The target is acetone carboxylase from Planosporangium, possibly just one domain of it.

Target sequence: MLIKTTSCDVGVRIDLSCDSCDLLFLPRPSTPQVLSAVWKAAAARGWKATEPGPRGRHYCPACADLLAGGRVAEVVEPEAYPRKSA

Starting nanobody, numbered sequentially along the chain: QVQLQESGGGLVQAGGSLRLSCAASGTIRRILAWGWYRQAPGKERELVAGIFYNGREIYADSVKGRFTISRDNAKNTVYLQMNSLKPEDTAVYYCAVTELLSRRSFGYSWYWGQGTQVTVSS

Backbone model:
Amino acid sequence: MLIKTTSCDVGVRIDLSCDSCDLLFLPRPSTPQVLSAVWKAAAARGWKATEPGPRGRHYCPACADLLAGGRVAEVVEPEAYPRKSA
Amino acid sequence: QVQLQESGGGLVQAGGSLRLSCAASGTIRRILAWGWYRQAPGKERELVAGIFYNGREIYADSVKGRFTISRDNAKNTVYLQMNSLKPEDTAVYYCAVTELLSRRSFGYSWYWGQGTQVTVSS
């Protein structure tokens, strides 16, 4: 789950969690708080998504690995970069 | 640090049922997912069913509607109920888990059981 939240106090917050185990992705403080930057950092650490952008499902490396280990209907996409045009 | 013990395999006639169990023991931190895999002679190991930390279940297309994965978190045990068994289900069935090692790097490890034989006669 990749969610953008806008707050008057803090501004923009980007949250990423695993849709299978609820594990939170914790970006480095230097990571810009934009969807593409947070996802790029997560993908570099092995997070996977079913489609680009916030609409798809997102998986931590362990859950993605299990999903890829069989021929299941909900196949984890190897390409995990968000795209503005699909 | 995690040991897995499968049980419940055996010989059954086609159309029959079996229930596999897998108990985890040892030092257990955080299990992210449980999986049942199977391997028939001369074939690659395949995922049969999985259950994730948040309770989401997945199944191979070949077993959907016949097999049900479940877990008992208090016992650190996962089950595979296998109904309407076919000769094609004959394999060694393996329990596996993924355990989180690091929240910072998202490192994880697989642990595997030794397997239990399931044989379905026609």

All structures and binding effects described here are computed, not measured.

## Step 1: positions 52 and 54

Does the binder gain or lose predicted affinity with F to R at position 52 and N to R at position 54? It loses a great deal, and the starting design remains the incumbent.

In the binder's CDR2 loop, F52 rests against target S20, C63, L66 and L67, while N54 hydrogen-bonds to the backbone of target D19 and S20. The variant has no reliable pose. Long, charged arginines probably fit this snug, partly greasy site badly, though either could be responsible.

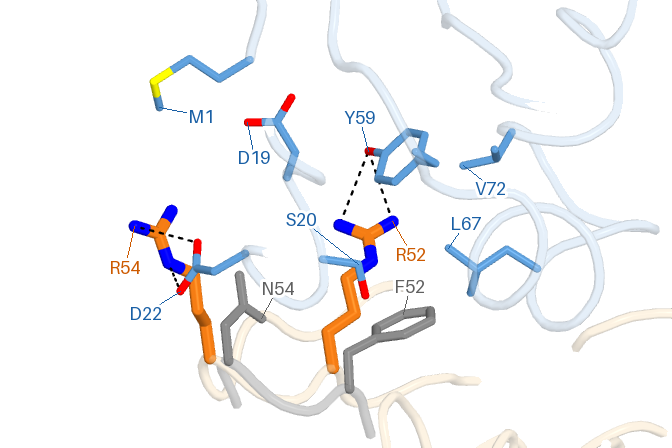
F to R at 52 and N to R at 54 near target D19, S20 and L67, with old side chains gray, new ones orange and target residues blue. The close-ups each come from a single predicted structure, whose polar contacts are dashed; the discussion ignores those that don't recur across predictions.

## Step 2: position 56

Is R to T at position 56 predicted to make a better, worse or equivalent binder? An equivalent one, so the incumbent stays.

Binder R56 forms a salt bridge with target E74 and a hydrogen bond with Y59, but lies near the like-charged target R57. Threonine only grazes target D19, and the pose shifts. Relief from repulsion may offset the lost bonds.

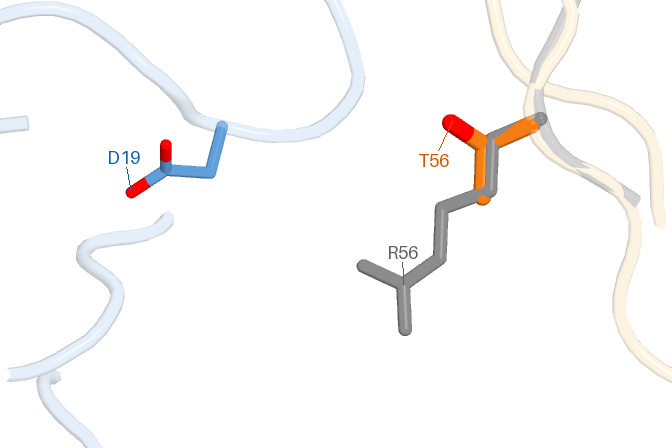
R to T at 56 beside target D19, with the old binder laid onto the new pose.

## Step 3: position 108

Can you tell whether Y to K at position 108 damages the interface? Yes, predicted binding suffers.

Y108, in the binder's CDR3, covers target P61, A62 and D65 and hydrogen-bonds to D65. Lysine might pair with that aspartate, yet no dependable pose emerges, suggesting that charge cannot replace the ring's broad packing.

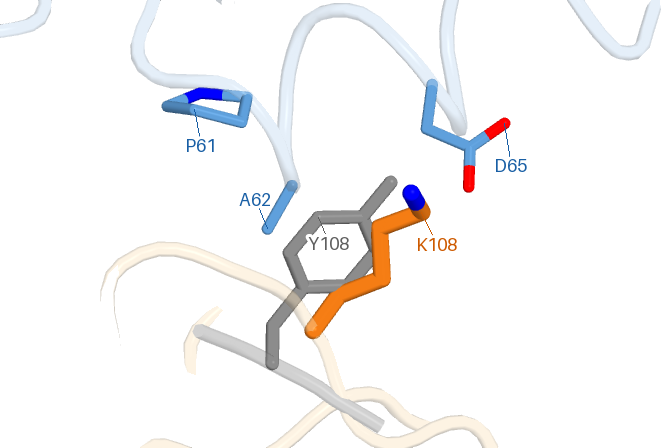
Y to K at 108, overlaid on the earlier pose near target P61, A62 and D65.

## Step 4: position 54

Does N to K at position 54 compromise binding? Yes, the prediction is worse than for the incumbent.

Binder N54's bonds to the target backbone give way to an uncertain pose. Despite nearby acidic residues, a short amide seems to suit this spot better than a long positive chain.

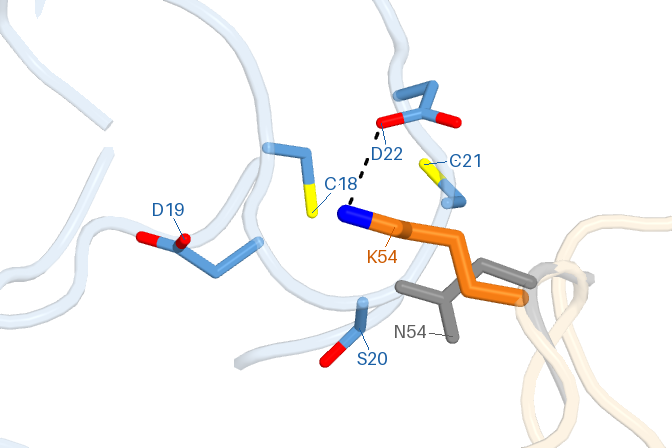
N to K at 54 beside target residues C18 through D22.

## Step 5: positions 52, 54, 56 and 104

Is affinity gained or lost with F to V at position 52, N to G at 54, R to F at 56 and R to N at 104? Predicted affinity is lost.

The substitutions strip the binder of the F52 ring, the N54 amide and the R56 salt bridge, and alter a CDR3 residue with a backbone hydrogen bond to target R45. The model cannot place the variant confidently, and no single substitution can be blamed.

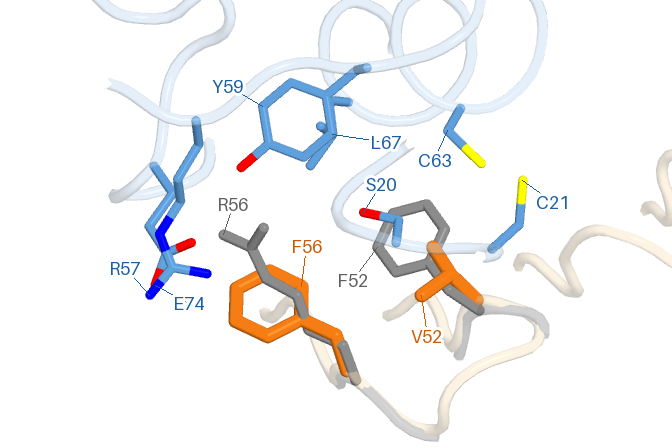
R to F at 56 and F to V at 52, overlaid on the earlier pose near target S20, R57, L67 and E74.

## Step 6: positions 33 and 110

How do A to L at position 33 and W to Y at 110 rate together: better, worse or equivalent? They give a worse predicted binder.

Binder A33, in CDR1, brushes target L66, while W110 packs against D65 and L66 and hydrogen-bonds to D65. No trustworthy pose remains. Leucine may crowd the target helix, or tyrosine may fail to reproduce the tryptophan's contacts.

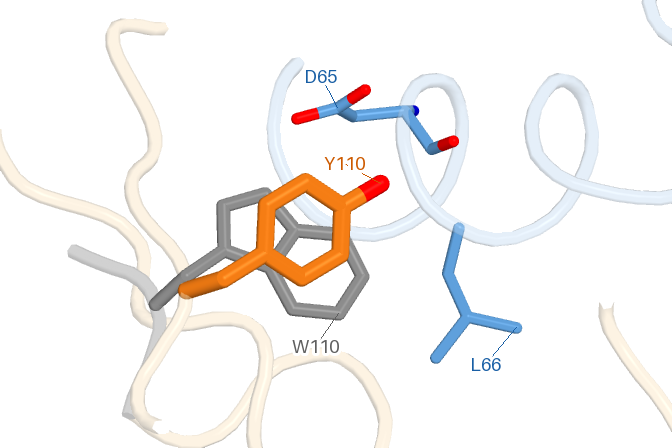
W to Y at 110, overlaid on the earlier pose beside target D65 and L66.

## Step 7: position 54

Would you say N to W at position 54 harms the interface? Yes, binding is expected to suffer.

The pose again becomes unreliable. A bulky ring fares poorly here, as lysine does, which suggests that the target's D19–S20 backbone needs a close, compact hydrogen-bonding partner.

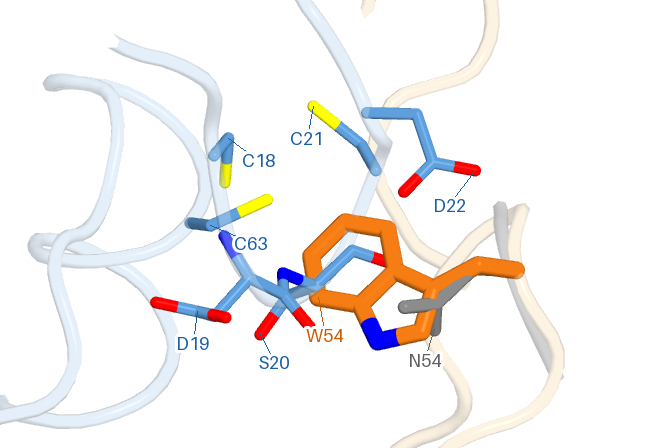
N to W at 54, overlaid on the earlier pose beside target C18 through D22 and C63.

## Step 8: positions 58, 103, 106 and 110

Is binding compromised by I to Y at position 58, R to E at 103, F to Q at 106 and W to K at 110? No, it is predicted to improve, and this variant becomes the incumbent.

Binder F106 lies against target L23, F25, R45, W47 and P61; glutamine instead packs against L23 and L26 and hydrogen-bonds to the L24 backbone. Binder K110 forms a salt bridge with target D65. Binder Y58 keeps isoleucine's contact with target L67 but not V72, and position 103 stays peripheral.

The pose shifts, bonding binder Y37 to the target's L66 backbone and binder N54 to D22, while some contacts with target C21 and D19 disappear. The new polar pairings plausibly help, but the credit belongs to the whole set.

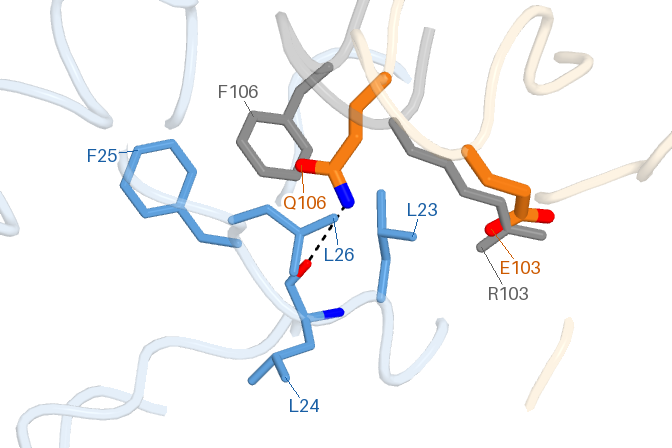
F to Q at 106 and R to E at 103 near target L23 through L26, with the old binder laid onto the new pose.

## Step 9: positions 35 and 100

Does affinity rise or fall with G to Y at position 35 and L to M at 100? It falls sharply in the prediction.

Binder G35 just reaches target L66, and binder L100 packs against target L23. The variant finds no convincing pose. A ring replacing glycine could collide with the helix, although methionine may contribute too.

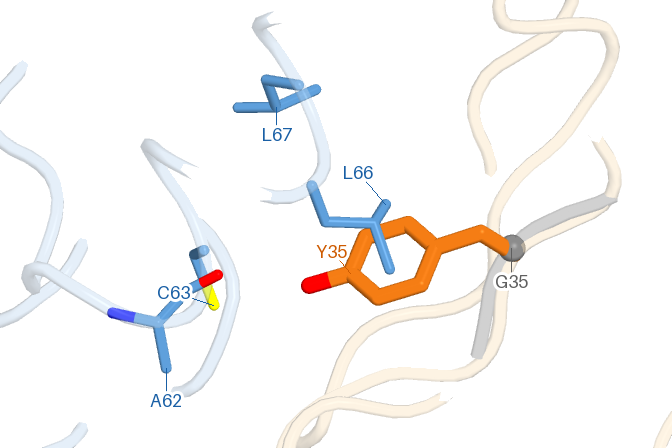
G to Y at 35, overlaid on the earlier pose near target A62, C63, L66 and L67.

## Step 10: positions 53 and 56

Better, worse or equivalent: what follows from Y to R at position 53 and R to K at 56? A better predicted binder, which takes over as incumbent.

Binder Y53 hardly meets target C21, whereas arginine packs against it and hydrogen-bonds to its backbone. Binder K56 keeps the bond that R56 makes to the target's D19 backbone in this pose, and adds packing there. Binder L32 and N54 also regain contacts along this target loop. A tighter grip on it probably explains the pair's gain.

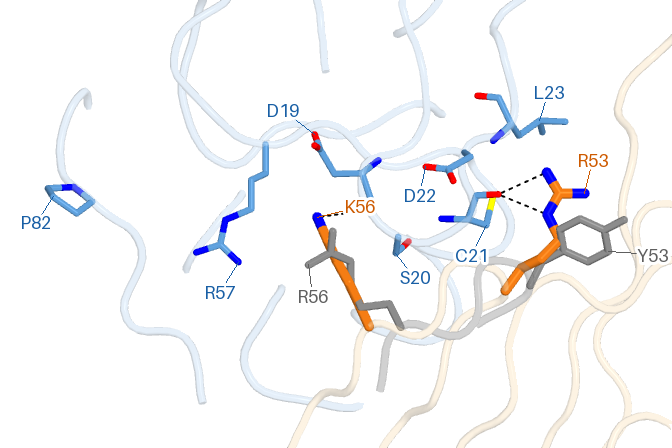
R to K at 56 and Y to R at 53 near target D19 through L23 and R57.

## Step 11: position 29

Can you tell whether R to S at position 29 damages the interface? No, predicted binding holds, and the incumbent is kept.

Neither side chain at this CDR1 position touches the target consistently, so there is presumably little to lose.

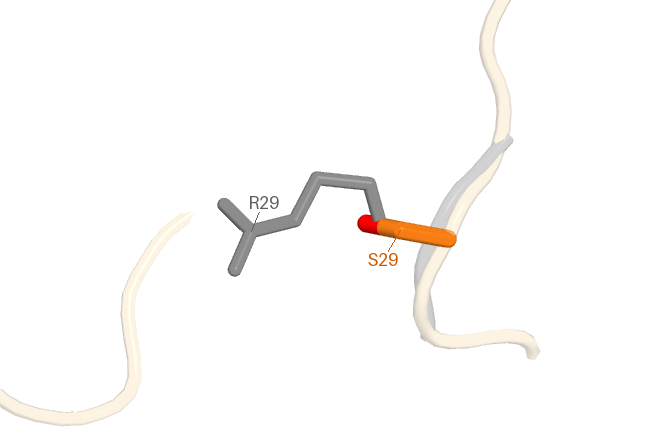
R to S at 29, with no target residue close enough to draw.

## Step 12: positions 32 and 100

Do L to Q at position 32 and L to K at 100 compromise binding? Yes, predicted binding is far worse.

Binder L32 spans target C21 and A62, but glutamine keeps only A62. Lysine at 100 scarcely reaches target L23, which also loses its contact with binder Q106. Together, the polar replacements appear to break up a hydrophobic patch.

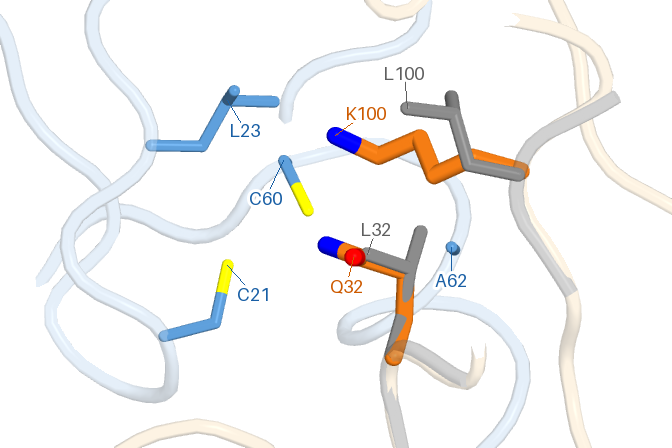
L to Q at 32 and L to K at 100 near target C21, L23 and A62, with the old binder laid onto the new pose.

## Step 13: positions 98 and 106

Do T to A at position 98 and Q to N at 106 gain or lose affinity? Neither; predicted affinity is conserved, and the incumbent stands.

Alanine loosens the binder's CDR3 contact with target A62. Asparagine trades target L26 for packing and a hydrogen bond with target W47, while keeping the L24 backbone bond. Either amide seems able to serve here.

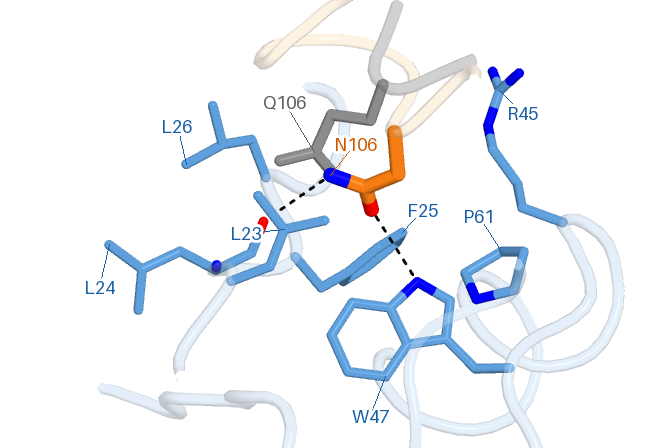
Q to N at 106 near target L23, L24, L26 and W47.

## Step 14: positions 54 and 98

Do N to T at position 54 and T to D at 98 make a better, worse or equivalent binder? A worse one, by prediction.

Threonine keeps the hydrogen bonds to target S20 but loses those to D19 and D22, and binder R53 lets go of the target's C21 backbone. Aspartate at 98 still meets target A62, placing a charge against a nonpolar side chain. Either change could be costly.

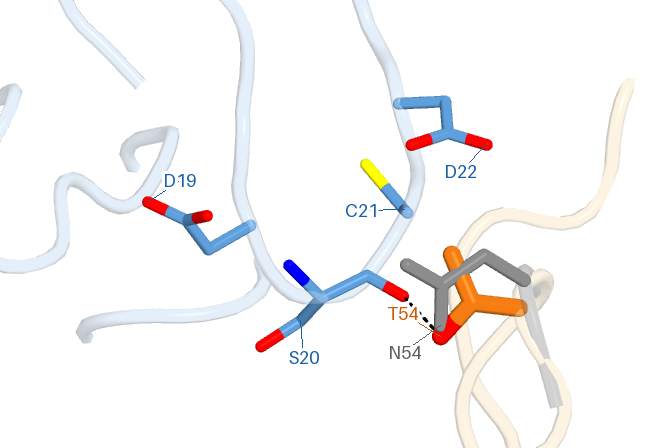
N to T at 54 beside target D19 through D22.

## Step 15: position 33

Would you say A to G at position 33 hurts the interface? No, it is predicted to benefit binding, and the variant becomes the incumbent.

Alanine skims target C63 and L66, and glycine only L66. Elsewhere, binder T98 gains packing against target L66 and binder K110 against D65, though binder L47 loses L66. Removing the methyl group may let the helix settle closer to CDR3.

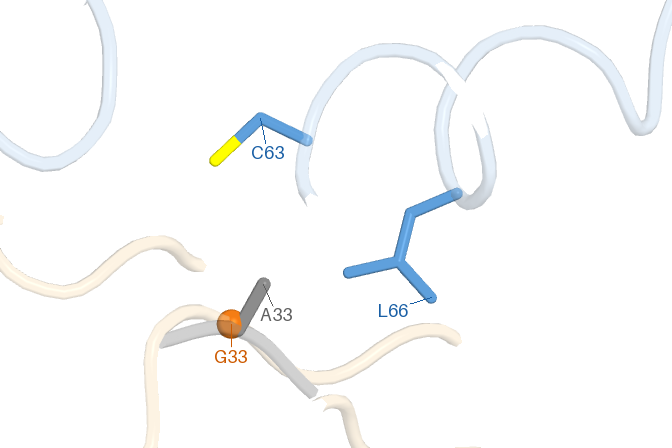
A to G at 33 beside target C63 and L66.

## Step 16: position 105

Does S to Y at position 105 compromise binding? No, it matches the incumbent in the prediction and is not adopted.

Binder S105 has no stable target contact, and tyrosine merely brushes target R45, apparently too lightly to matter.

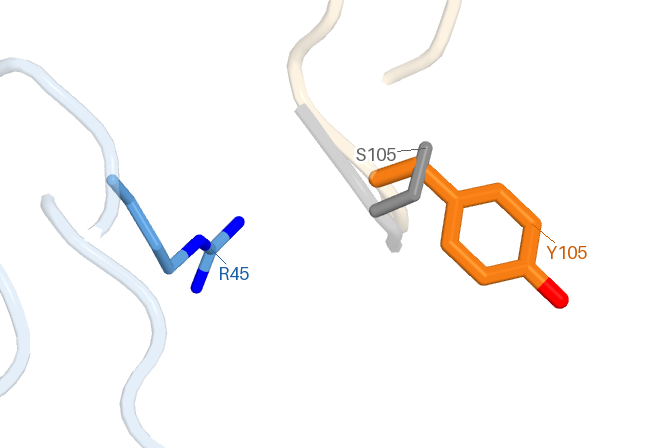
S to Y at 105 near target R45.

## Step 17: positions 33, 52, 98 and 106

Is affinity gained or lost with G to S at position 33, F to M at 52, T to F at 98 and Q to Y at 106? Modelled affinity is lost.

Serine still only skims target L66, and methionine exchanges target C63 for C21. The new rings reach further: binder F98 adds target D65, and binder Y106 spreads over target F25, R45, W47 and P61. However, the pose shifts, detaching binder L32 from target C21 and A62, and binder Y37 no longer packs against L66. The added bulk may displace contacts that matter more.

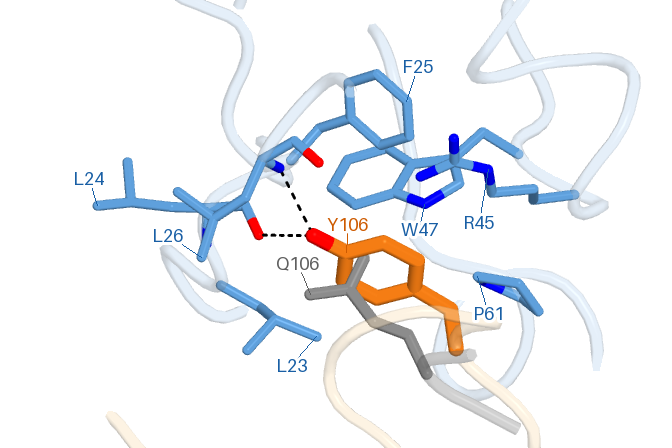
Q to Y at 106 among target L23 through L26, R45, W47 and P61.

## Step 18: position 57

Is E to I at position 57 better, worse or equivalent? It is equivalent in predicted binding, so the incumbent stays.

Neither version of this binder residue steadily contacts the target. Its neighbor K56 gains packing against target S20, with no evident benefit.

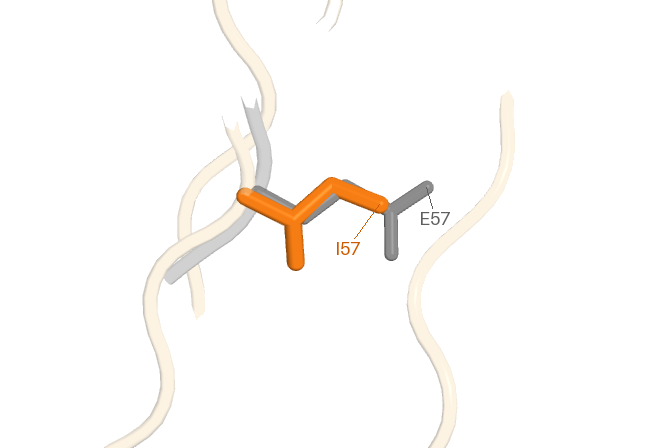
E to I at 57, with no target residue within drawing range.

## Step 19: positions 98 and 105

Can you tell whether T to A at position 98 and S to Y at 105 damage the interface? No, binding is predicted to hold, and the incumbent is retained.

Alanine keeps target L66 but gives up A62, while binder Y105 forms a backbone hydrogen bond with target R45. These changes may be minor or may cancel.

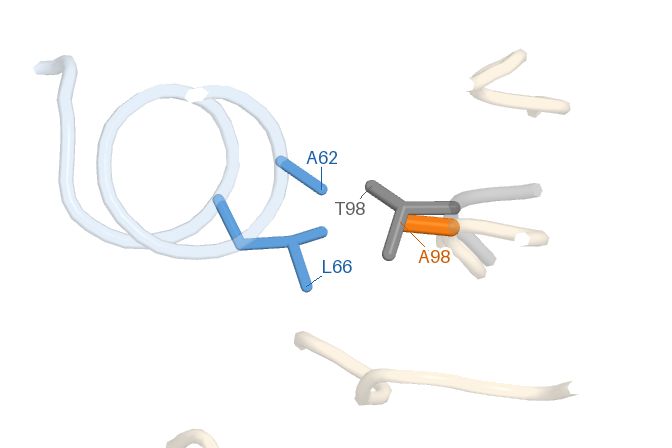
T to A at 98 beside target A62 and L66.

## What the predictions favor

The best design is the incumbent from step 15, carrying G33, R53, K56, Y58, E103, Q106 and K110. Its predicted binding is far better than the starting design's, and its interface is modelled with confidence.

Final sequence: QVQLQESGGGLVQAGGSLRLSCAASGTIRRILGWGWYRQAPGKERELVAGIFRNGKEYYADSVKGRFTISRDNAKNTVYLQMNSLKPEDTAVYYCAVTELLSERSQGYSKYWGQGTQVTVSS

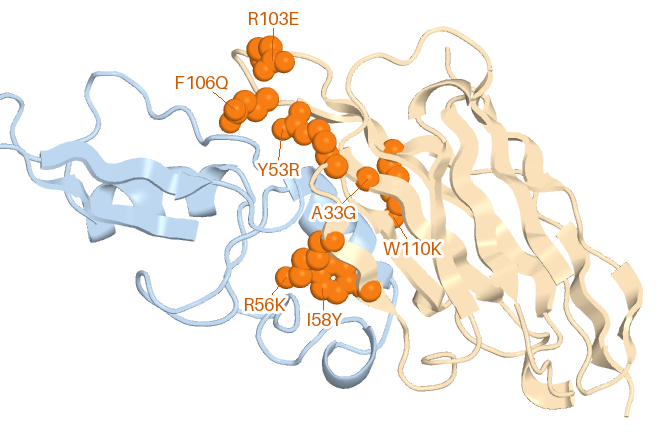
The final complex, with the target pale blue, the binder pale orange and the side chains that differ from the start as orange spheres.

Along the target's D19–L26 loop, the predictions favor hydrogen bonds to the backbone: asparagine at binder position 54, an amide at 106, and arginine at 53, introduced together with lysine at 56. Leucines at binder positions 32 and 100 supply hydrophobic contact with target C21, A62 and L23.

Against the target's P61–L67 helix, they favor aromatic rings at binder positions 52 and 108, supported by Y37, L47 and Y58, with lysine at 110 pairing with target D65. Glycine is preferred at binder position 33, and small uncharged residues suffice at 98.

They disfavor long or bulky side chains at binder position 54 and lysine at 108. Judging from combined substitutions, it is also safer to avoid bulk at 33 and 35, replacement of F52, charge or a ring at 98, and polar residues at 32 and 100. The substitutions tried at binder positions 29, 57 and 105 make little predicted difference.